Student: The target is signal peptidase I from the Parcubacteria group, or possibly one domain of it.
Target sequence: MFFPIARFVVDGKSMQPTFQEGEHLLINKLLYKIKKPQKGDIIVLRDPRDKQRLLLKRVFEIQKDKLEVISDNIDGNDSRTFGPVNIESVVGKVFFRY
Starting antibody Fv: VH: EVKLEESGGGLVQPGRSMKLSCVASGFTLSDKTMNWVRQSPEKGLEWIAQIFKKANNYETYYSDSVKGRFTISRDDSKSSVYLQMKNLRSEDMGIYYCTWRDEKEDNWGQGTSVTVSS VL: DVVMTQTPLSLPVSLGDQASISCRSSQSLDGPLLAYRLHWYLQKPGQSPKLLIHRASKRASGVPDRFSGSGSGTDFTLKISRVEAEDLGVYFCSQSSMFRITFGGGTKLELK

This is the structural model for those sequences.
Amino acid sequence: MFFPIARFVVDGKSMQPTFQEGEHLLINKLLYKIKKPQKGDIIVLRDPRDKQRLLLKRVFEIQKDKLEVISDNIDGNDSRTFGPVNIESVVGKVFFRY
Amino acid sequence: EVKLEESGGGLVQPGRSMKLSCVASGFTLSDKTMNWVRQSPEKGLEWIAQIFKKANNYETYYSDSVKGRFTISRDDSKSSVYLQMKNLRSEDMGIYYCTWRDEKEDNWGQGTSVTVSS
Amino acid sequence: DVVMTQTPLSLPVSLGDQASISCRSSQSLDGPLLAYRLHWYLQKPGQSPKLLIHRASKRASGVPDRFSGSGSGTDFTLKISRVEAEDLGVYFCSQSSMFRITFGGGTKLELK
Repeated sequence: MFFPIARFVVDGKSMQPTFQEGEHLLINKLLYKIKKPQKGDIIVLRDPRDKQRLLLKRVFEIQKDKLEVISDNIDGNDSRTFGPVNIESVVGKVFFRY
Repeated sequence: EVKLEESGGGLVQPGRSMKLSCVASGFTLSDKTMNWVRQSPEKGLEWIAQIFKKANNYETYYSDSVKGRFTISRDDSKSSVYLQMKNLRSEDMGIYYCTWRDEKEDNWGQGTSVTVSS
Repeated sequence: DVVMTQTPLSLPVSLGDQASISCRSSQSLDGPLLAYRLHWYLQKPGQSPKLLIHRASKRASGVPDRFSGSGSGTDFTLKISRVEAEDLGVYFCSQSSMFRITFGGGTKLELK
């Protein structure tokens, strides 16, 4: 049996102090096909400004099919800059750091 | 400088309708997400409705207490925000403020009073 | 549902006293971020609320340094080191998201 799990390498400082640049994460890509994101989940999502890029963010609030996502670093770009994101842009939930 | 002026309040009977206006000056309204907040002695400050700025396609959100009865709208060319209130109830009584905020700035009008009485 | 709980509801003081007002959020998040959304307001009689403290601890422009905010997690405090007559009124905390704002019930700072 095979779960869709992906690797993600932290790029940039937006999730400091929670994650440092260069850290390796495992992403569950299946979870959100069966349940909605929850407040506090750490997720990988496609950048609404550039669909070729992936972002690492925390879910702060959920309304219908929209998420407010935040950087743990106050200086990071997040929904304060680019607004709410569609739930469909989420690639998966971070579940492990290695 | 930055100014928000609410109007359109007054006395209204339960079940009737009322439309509030908020006129903005001293800033570019299209750059701001706008809110209505009301204040009553019984419930204190209560967020009512929000309309996002132009860059976020003017999307709207409502508190559960007013969803389906109130409609927030804006006309950026008139620097104005509106709150259409239908089927008013006694619990809707209070002072209604037009406001916007970001991380460092928070601007409130002086409020317009809504009295719901038979 | 997020609930912001303020204590006390009424705080009688003499001028020159230190005052302390508490605010607790029912919302829980992993990570450091509730403080960034926690604000304090003062509403003087006959006026609209005015921002005193943003991001739990940062004074707004023109706010005297006798006001200070602190706290982390779900528990936050506003302190006034020496109460002056202009400080009387009702204090509110708030916590917001892009989709809603939640206010505390208020604390009335009044003379004994």
Where is the site?

Tutor: Mainly along the strands carrying F60 to I70, the following loop, and R80 to P84. Binder residues take H: or L: for heavy or light chain, target residues have no prefix, and numbering is sequential along each chain. All structures, and all verdicts on binding, are computed rather than measured.

Student: Does H:F52W + L:L29F + L:G31D + L:R100N favour or disfavour binding?

Tutor: It disfavours predicted binding. H:W52 adds G83 to its P84 contact, but L:F29 loses K39 and F60, L:N100 no longer grazes E61 and Q63, and H:E103 stops packing against R80. L:D31 makes no lasting contact. The losses seem to outweigh the gain.

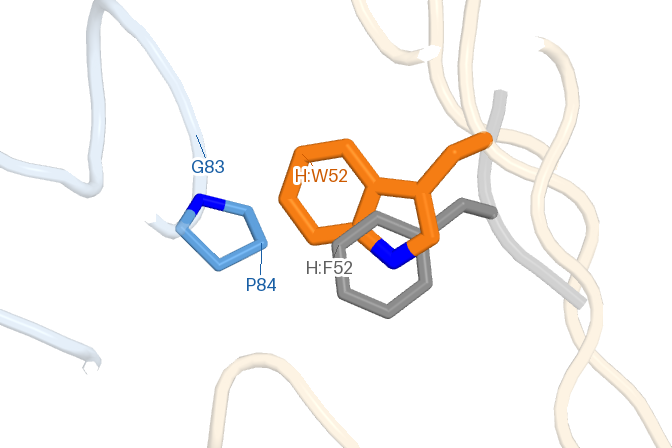
H:F52W near G83 and P84, with the old side chain gray, the new one orange and target residues blue. Only one of the repeated predictions is pictured each time, with dashes for its possible hydrogen bonds; the discussion ignores those that don't recur across predictions.

Student: Should I expect H:F52Y + H:E59Q + L:Y36L + L:R37N to boost binding?

Tutor: No, expect a steep decline, with no reliable placement on the target. The parent pairs H:E59 with K66 and L:R37 with E68, and neutral amides cannot form those salt bridges. Leucine also replaces the ring against I74, so blame is hard to assign.

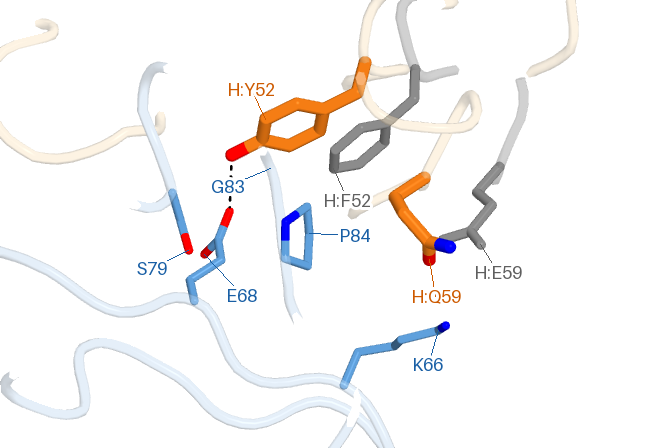
H:F52Y + H:E59Q with K66, E68 and P84.

Student: Describe the change in predicted affinity from H:E103D + L:Y36W + L:R37Y + L:S96G.

Tutor: It holds about steady. H:D103 keeps the R80 salt bridge, and L:G96 still brushes F60. L:W36 spreads from I74 across I70 to N73 and R80, while L:Y37 trades the E68 salt bridge for a hydrogen bond. Gains and losses may cancel.

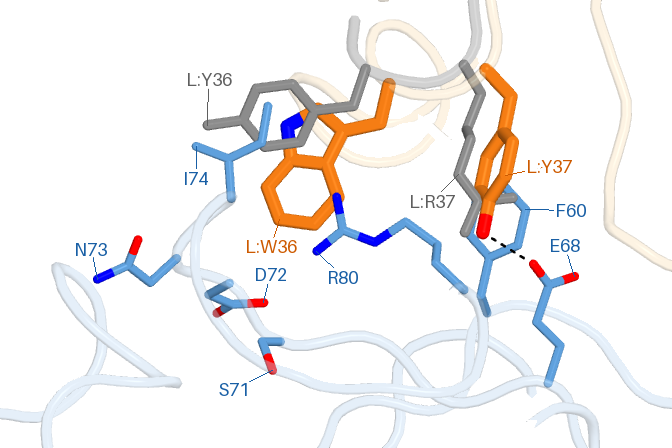
L:Y36W + L:R37Y with F60, E68, I74 and R80.

Student: What consequence does H:E59Y + H:E103N + L:P32H + L:L34V have?

Tutor: Predicted binding becomes much weaker, and no convincing complex emerges. The acids pairing with K66 and R80 are both gone, and valine shortens the side chain against F60. Lost charge pairing is a plausible cause.

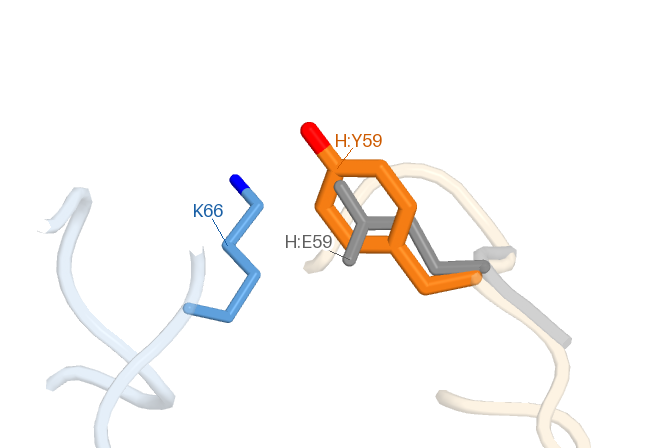
H:E59Y beside K66, overlaid on the parent's pose.

Student: Comment on whether L:L33V + L:S97T favours binding.

Tutor: The prediction leans neither way. L:V33 keeps I70 but loses D72, L:T97 lies against F60 and E61 as serine did, and L:Y36 picks up R80. These modest changes appear tolerated.

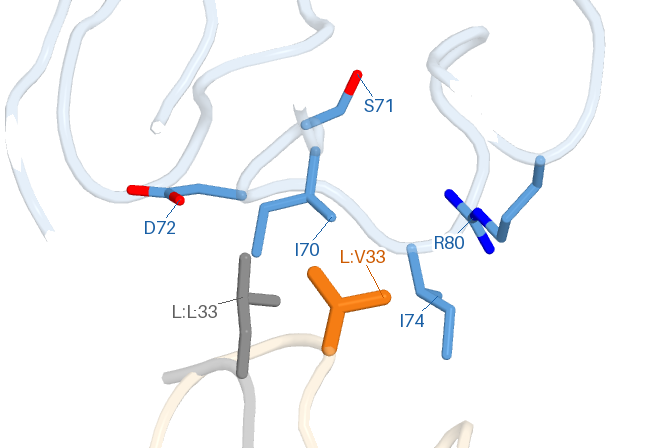
L:L33V near I70 and D72.

Student: Is a boost likely from L:Y36W + L:S96N + L:F99I + L:R100K?

Tutor: No, expect a large drop and an uncertain pose. In CDR-L3, the parent's L:F99 contacts E61, I62, Q63, K66, L67 and P84, and branched isoleucine may fit there poorly. L:Y36W appeared earlier without net harm, making it a weaker suspect.

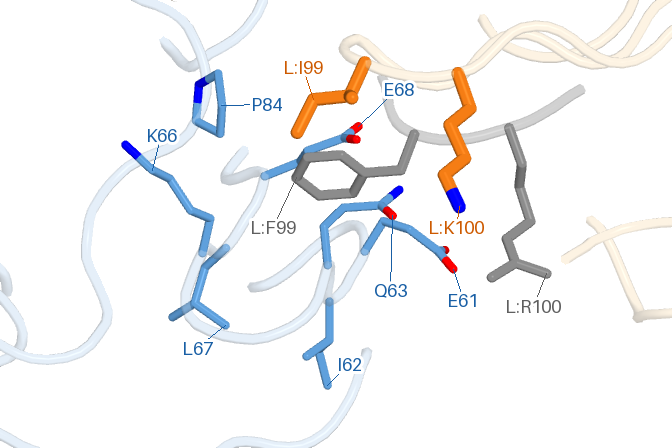
L:F99I + L:R100K with E61, Q63, K66 and P84.

Student: How does predicted affinity change with L:L29R + L:R37K + L:S97T + L:M98A?

Tutor: It rises, and this variant becomes the parent. L:K37 preserves the F60 contact and E68 salt bridge. L:A98 gives up S79 and G83 but keeps P84 and the backbone hydrogen bond to E68, which needs no long side chain. L:T97 keeps its neighbours, L:R29 loses K39 and F60, L:Y36 gains I70, and L:F99 loses L67. These contacts don't clearly explain the gain or credit any one substitution.

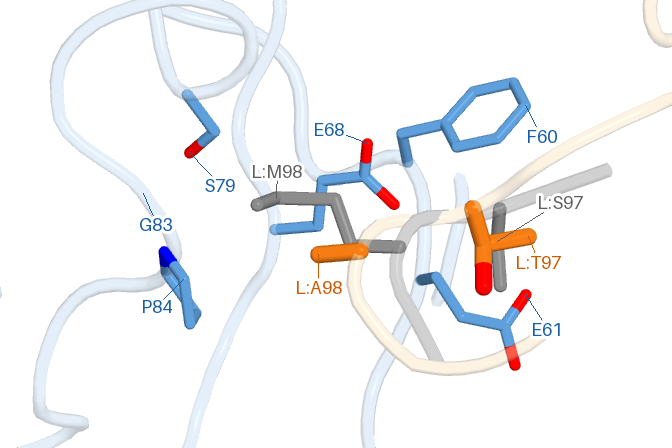
L:M98A + L:S97T with F60, E61, E68 and P84.

Student: What does L:T97E + L:F99M do to binding?

Tutor: It becomes far weaker in the prediction, with no dependable pose. L:E97 would put an acid beside E61, inviting repulsion, and flexible methionine replaces the flat ring at L:99. Either could be responsible.

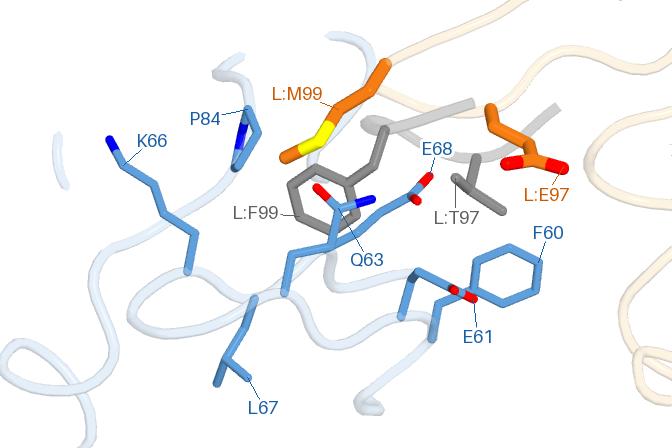
L:F99M + L:T97E with F60, E61, K66 and P84.

Student: Does H:L29F + H:F52Y favour or disfavour binding?

Tutor: It favours predicted binding, so both are carried forward. H:Y52 rests on P84 as phenylalanine did, a pairing that suits aromatic rings, and L:R29 now reaches K39. H:F29, in CDR-H1, stays off the target, so any effect it has is probably indirect.

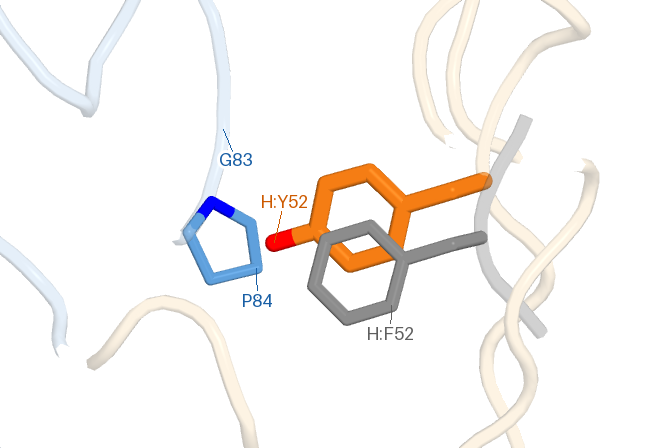
H:F52Y beside G83 and P84.

Student: Should I expect a boost from H:Y52F + L:R29N + L:T97V + L:F99Y?

Tutor: No, expect a sharp decline, with no trustworthy pose. Hydroxyls disappear beside P84 and E61, and asparagine may fall short of K39. The hydroxyl added at L:99 might crowd a closely surrounded ring.

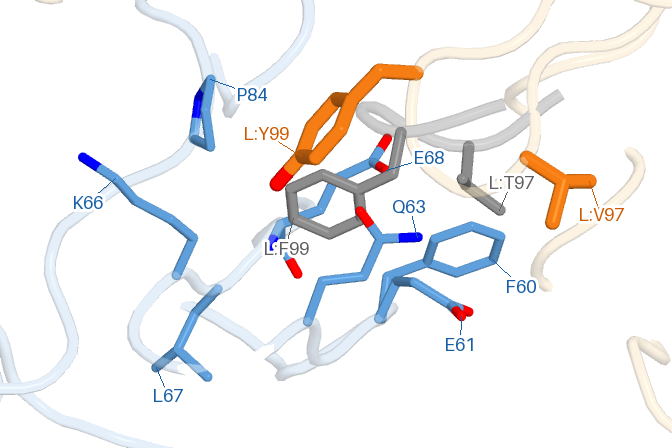
L:F99Y + L:T97V with E61, Q63, K66 and P84.

Student: Describe the predicted affinity after L:L34Y + L:F99L.

Tutor: It falls steeply, and the binder cannot be placed reliably. Tyrosine adds bulk against F60, while leucine keeps L:99 hydrophobic without its ring. Shape may matter at either position.

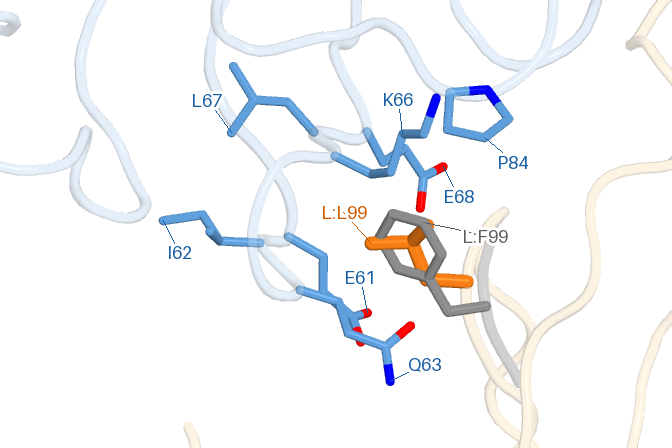
L:F99L with E61, I62, Q63, K66 and P84.

Student: What consequence does H:N56Q + L:L33M + L:L34E + L:F99L have?

Tutor: Modelled binding becomes much weaker. L:L99 loses Q63 and K66, and L:M33 loses R58 and F60. H:Q56 touches F82 without asparagine's hydrogen bond to its backbone, and H:K53 loses its bond to the T81 backbone. A new salt bridge from L:E34 to K39 and a hydrogen bond from L:T97 to E61 apparently cannot compensate.

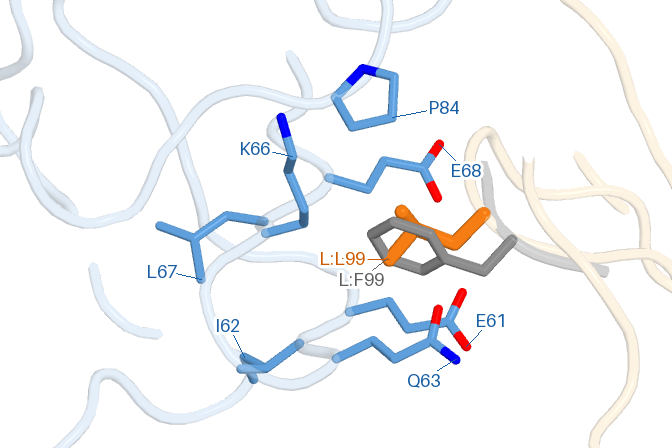
L:F99L among E61, I62, Q63, K66 and P84.

Student: Comment on whether L:T97N + L:A98H favours binding.

Tutor: It strongly disfavours predicted binding, leaving the pose unresolved. Histidine may crowd E68 and P84 where alanine sits. Methionine fitted there originally, so shape could matter more than size. Asparagine beside E61 may also contribute.

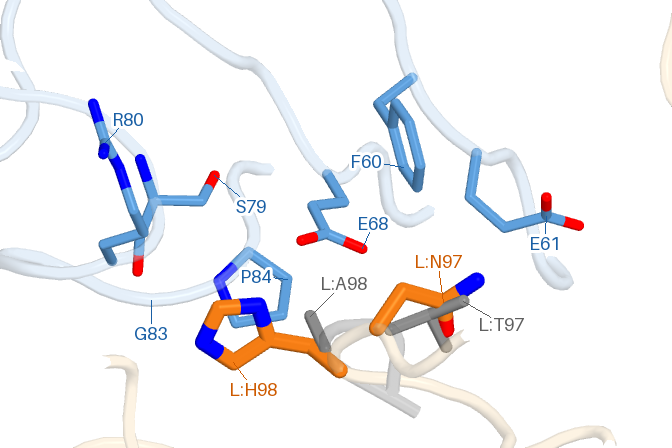
L:A98H + L:T97N with E61, E68 and P84.

Student: Should L:A98R + L:F99H boost binding?

Tutor: No, expect a large decline and no credible complex. Arginine could in principle pair with E68, but might disturb the backbone hydrogen bond there. Histidine offers a smaller, more polar ring at L:99.

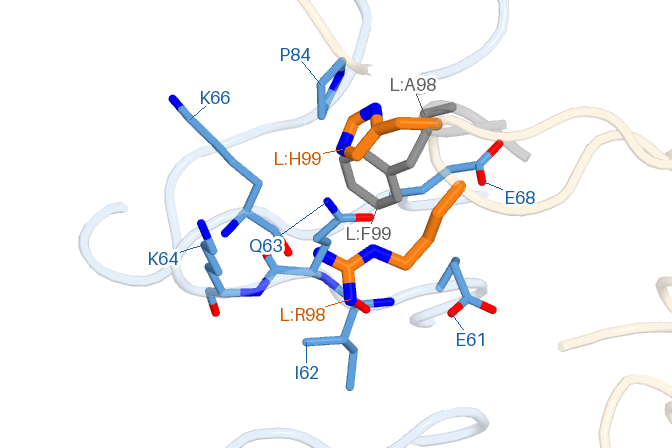
L:F99H + L:A98R near E61, K66, E68 and P84, overlaid on the parent's pose.

Student: What happens to predicted affinity with L:L34F + L:K37R?

Tutor: It falls. Despite its size, L:F34 only grazes F60, which leucine packed against. L:R37 keeps the E68 salt bridge but brings its positive charge close to R80. Poorer packing, repulsion or both could explain this.

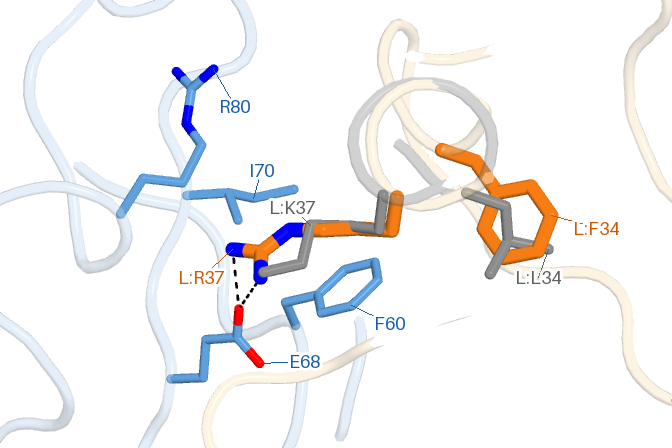
L:K37R + L:L34F with F60, E68 and R80.

Student: What consequence does H:N56F + L:L33D have?

Tutor: Predicted binding becomes far weaker. H:F56 contacts F82 and G83 but cannot hydrogen bond through its side chain, and the bond from H:K53 to T81 disappears too. L:D33 loses R58 and I70 and hardly reaches F60, suggesting that an acid suits this largely hydrophobic patch poorly.

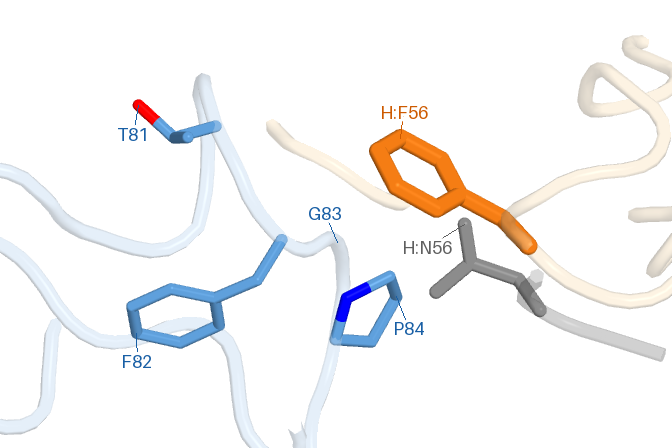
H:N56F with T81, F82 and G83.

Student: Which design comes out best?

Tutor: The one carrying H:L29F + H:F52Y + L:L29R + L:R37K + L:S97T + L:M98A. Its predicted binding is far better than the start's, though its interface is modelled with only moderate confidence.
Final sequence: VH: EVKLEESGGGLVQPGRSMKLSCVASGFTFSDKTMNWVRQSPEKGLEWIAQIYKKANNYETYYSDSVKGRFTISRDDSKSSVYLQMKNLRSEDMGIYYCTWRDEKEDNWGQGTSVTVSS VL: DVVMTQTPLSLPVSLGDQASISCRSSQSRDGPLLAYKLHWYLQKPGQSPKLLIHRASKRASGVPDRFSGSGSGTDFTLKISRVEAEDLGVYFCSQSTAFRITFGGGTKLELK

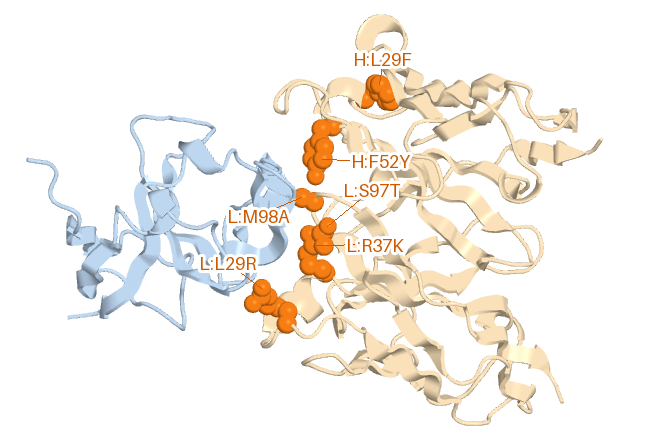
The final complex, target pale blue and binder pale orange, with side chains that differ from the start as orange spheres.

Student: What does this target want from a binder?

Tutor: Substitutions always came in groups, so these preferences are inferred. The predictions favour phenylalanine at L:99, against E61 to Q63, K66 and P84. Every variant replacing it fared far worse. Beside it, they favour alanine at L:98, whose backbone bonds to E68, and serine or threonine at L:97.

The F60 and I70 patch suits aliphatic side chains at L:33 and L:34, particularly leucine at L:34. Aromatic rings suit L:36, by I74, and H:52, on P84. Polar contacts come from L:K37 with E68, H:E59 with K66, H:E103 near R80, and H:K53 and H:N56 with the T81 and F82 backbone.

The predictions argue against removing those acids, putting negative charge at L:33 or L:97, or enlarging H:56 and L:34 merely to gain contact.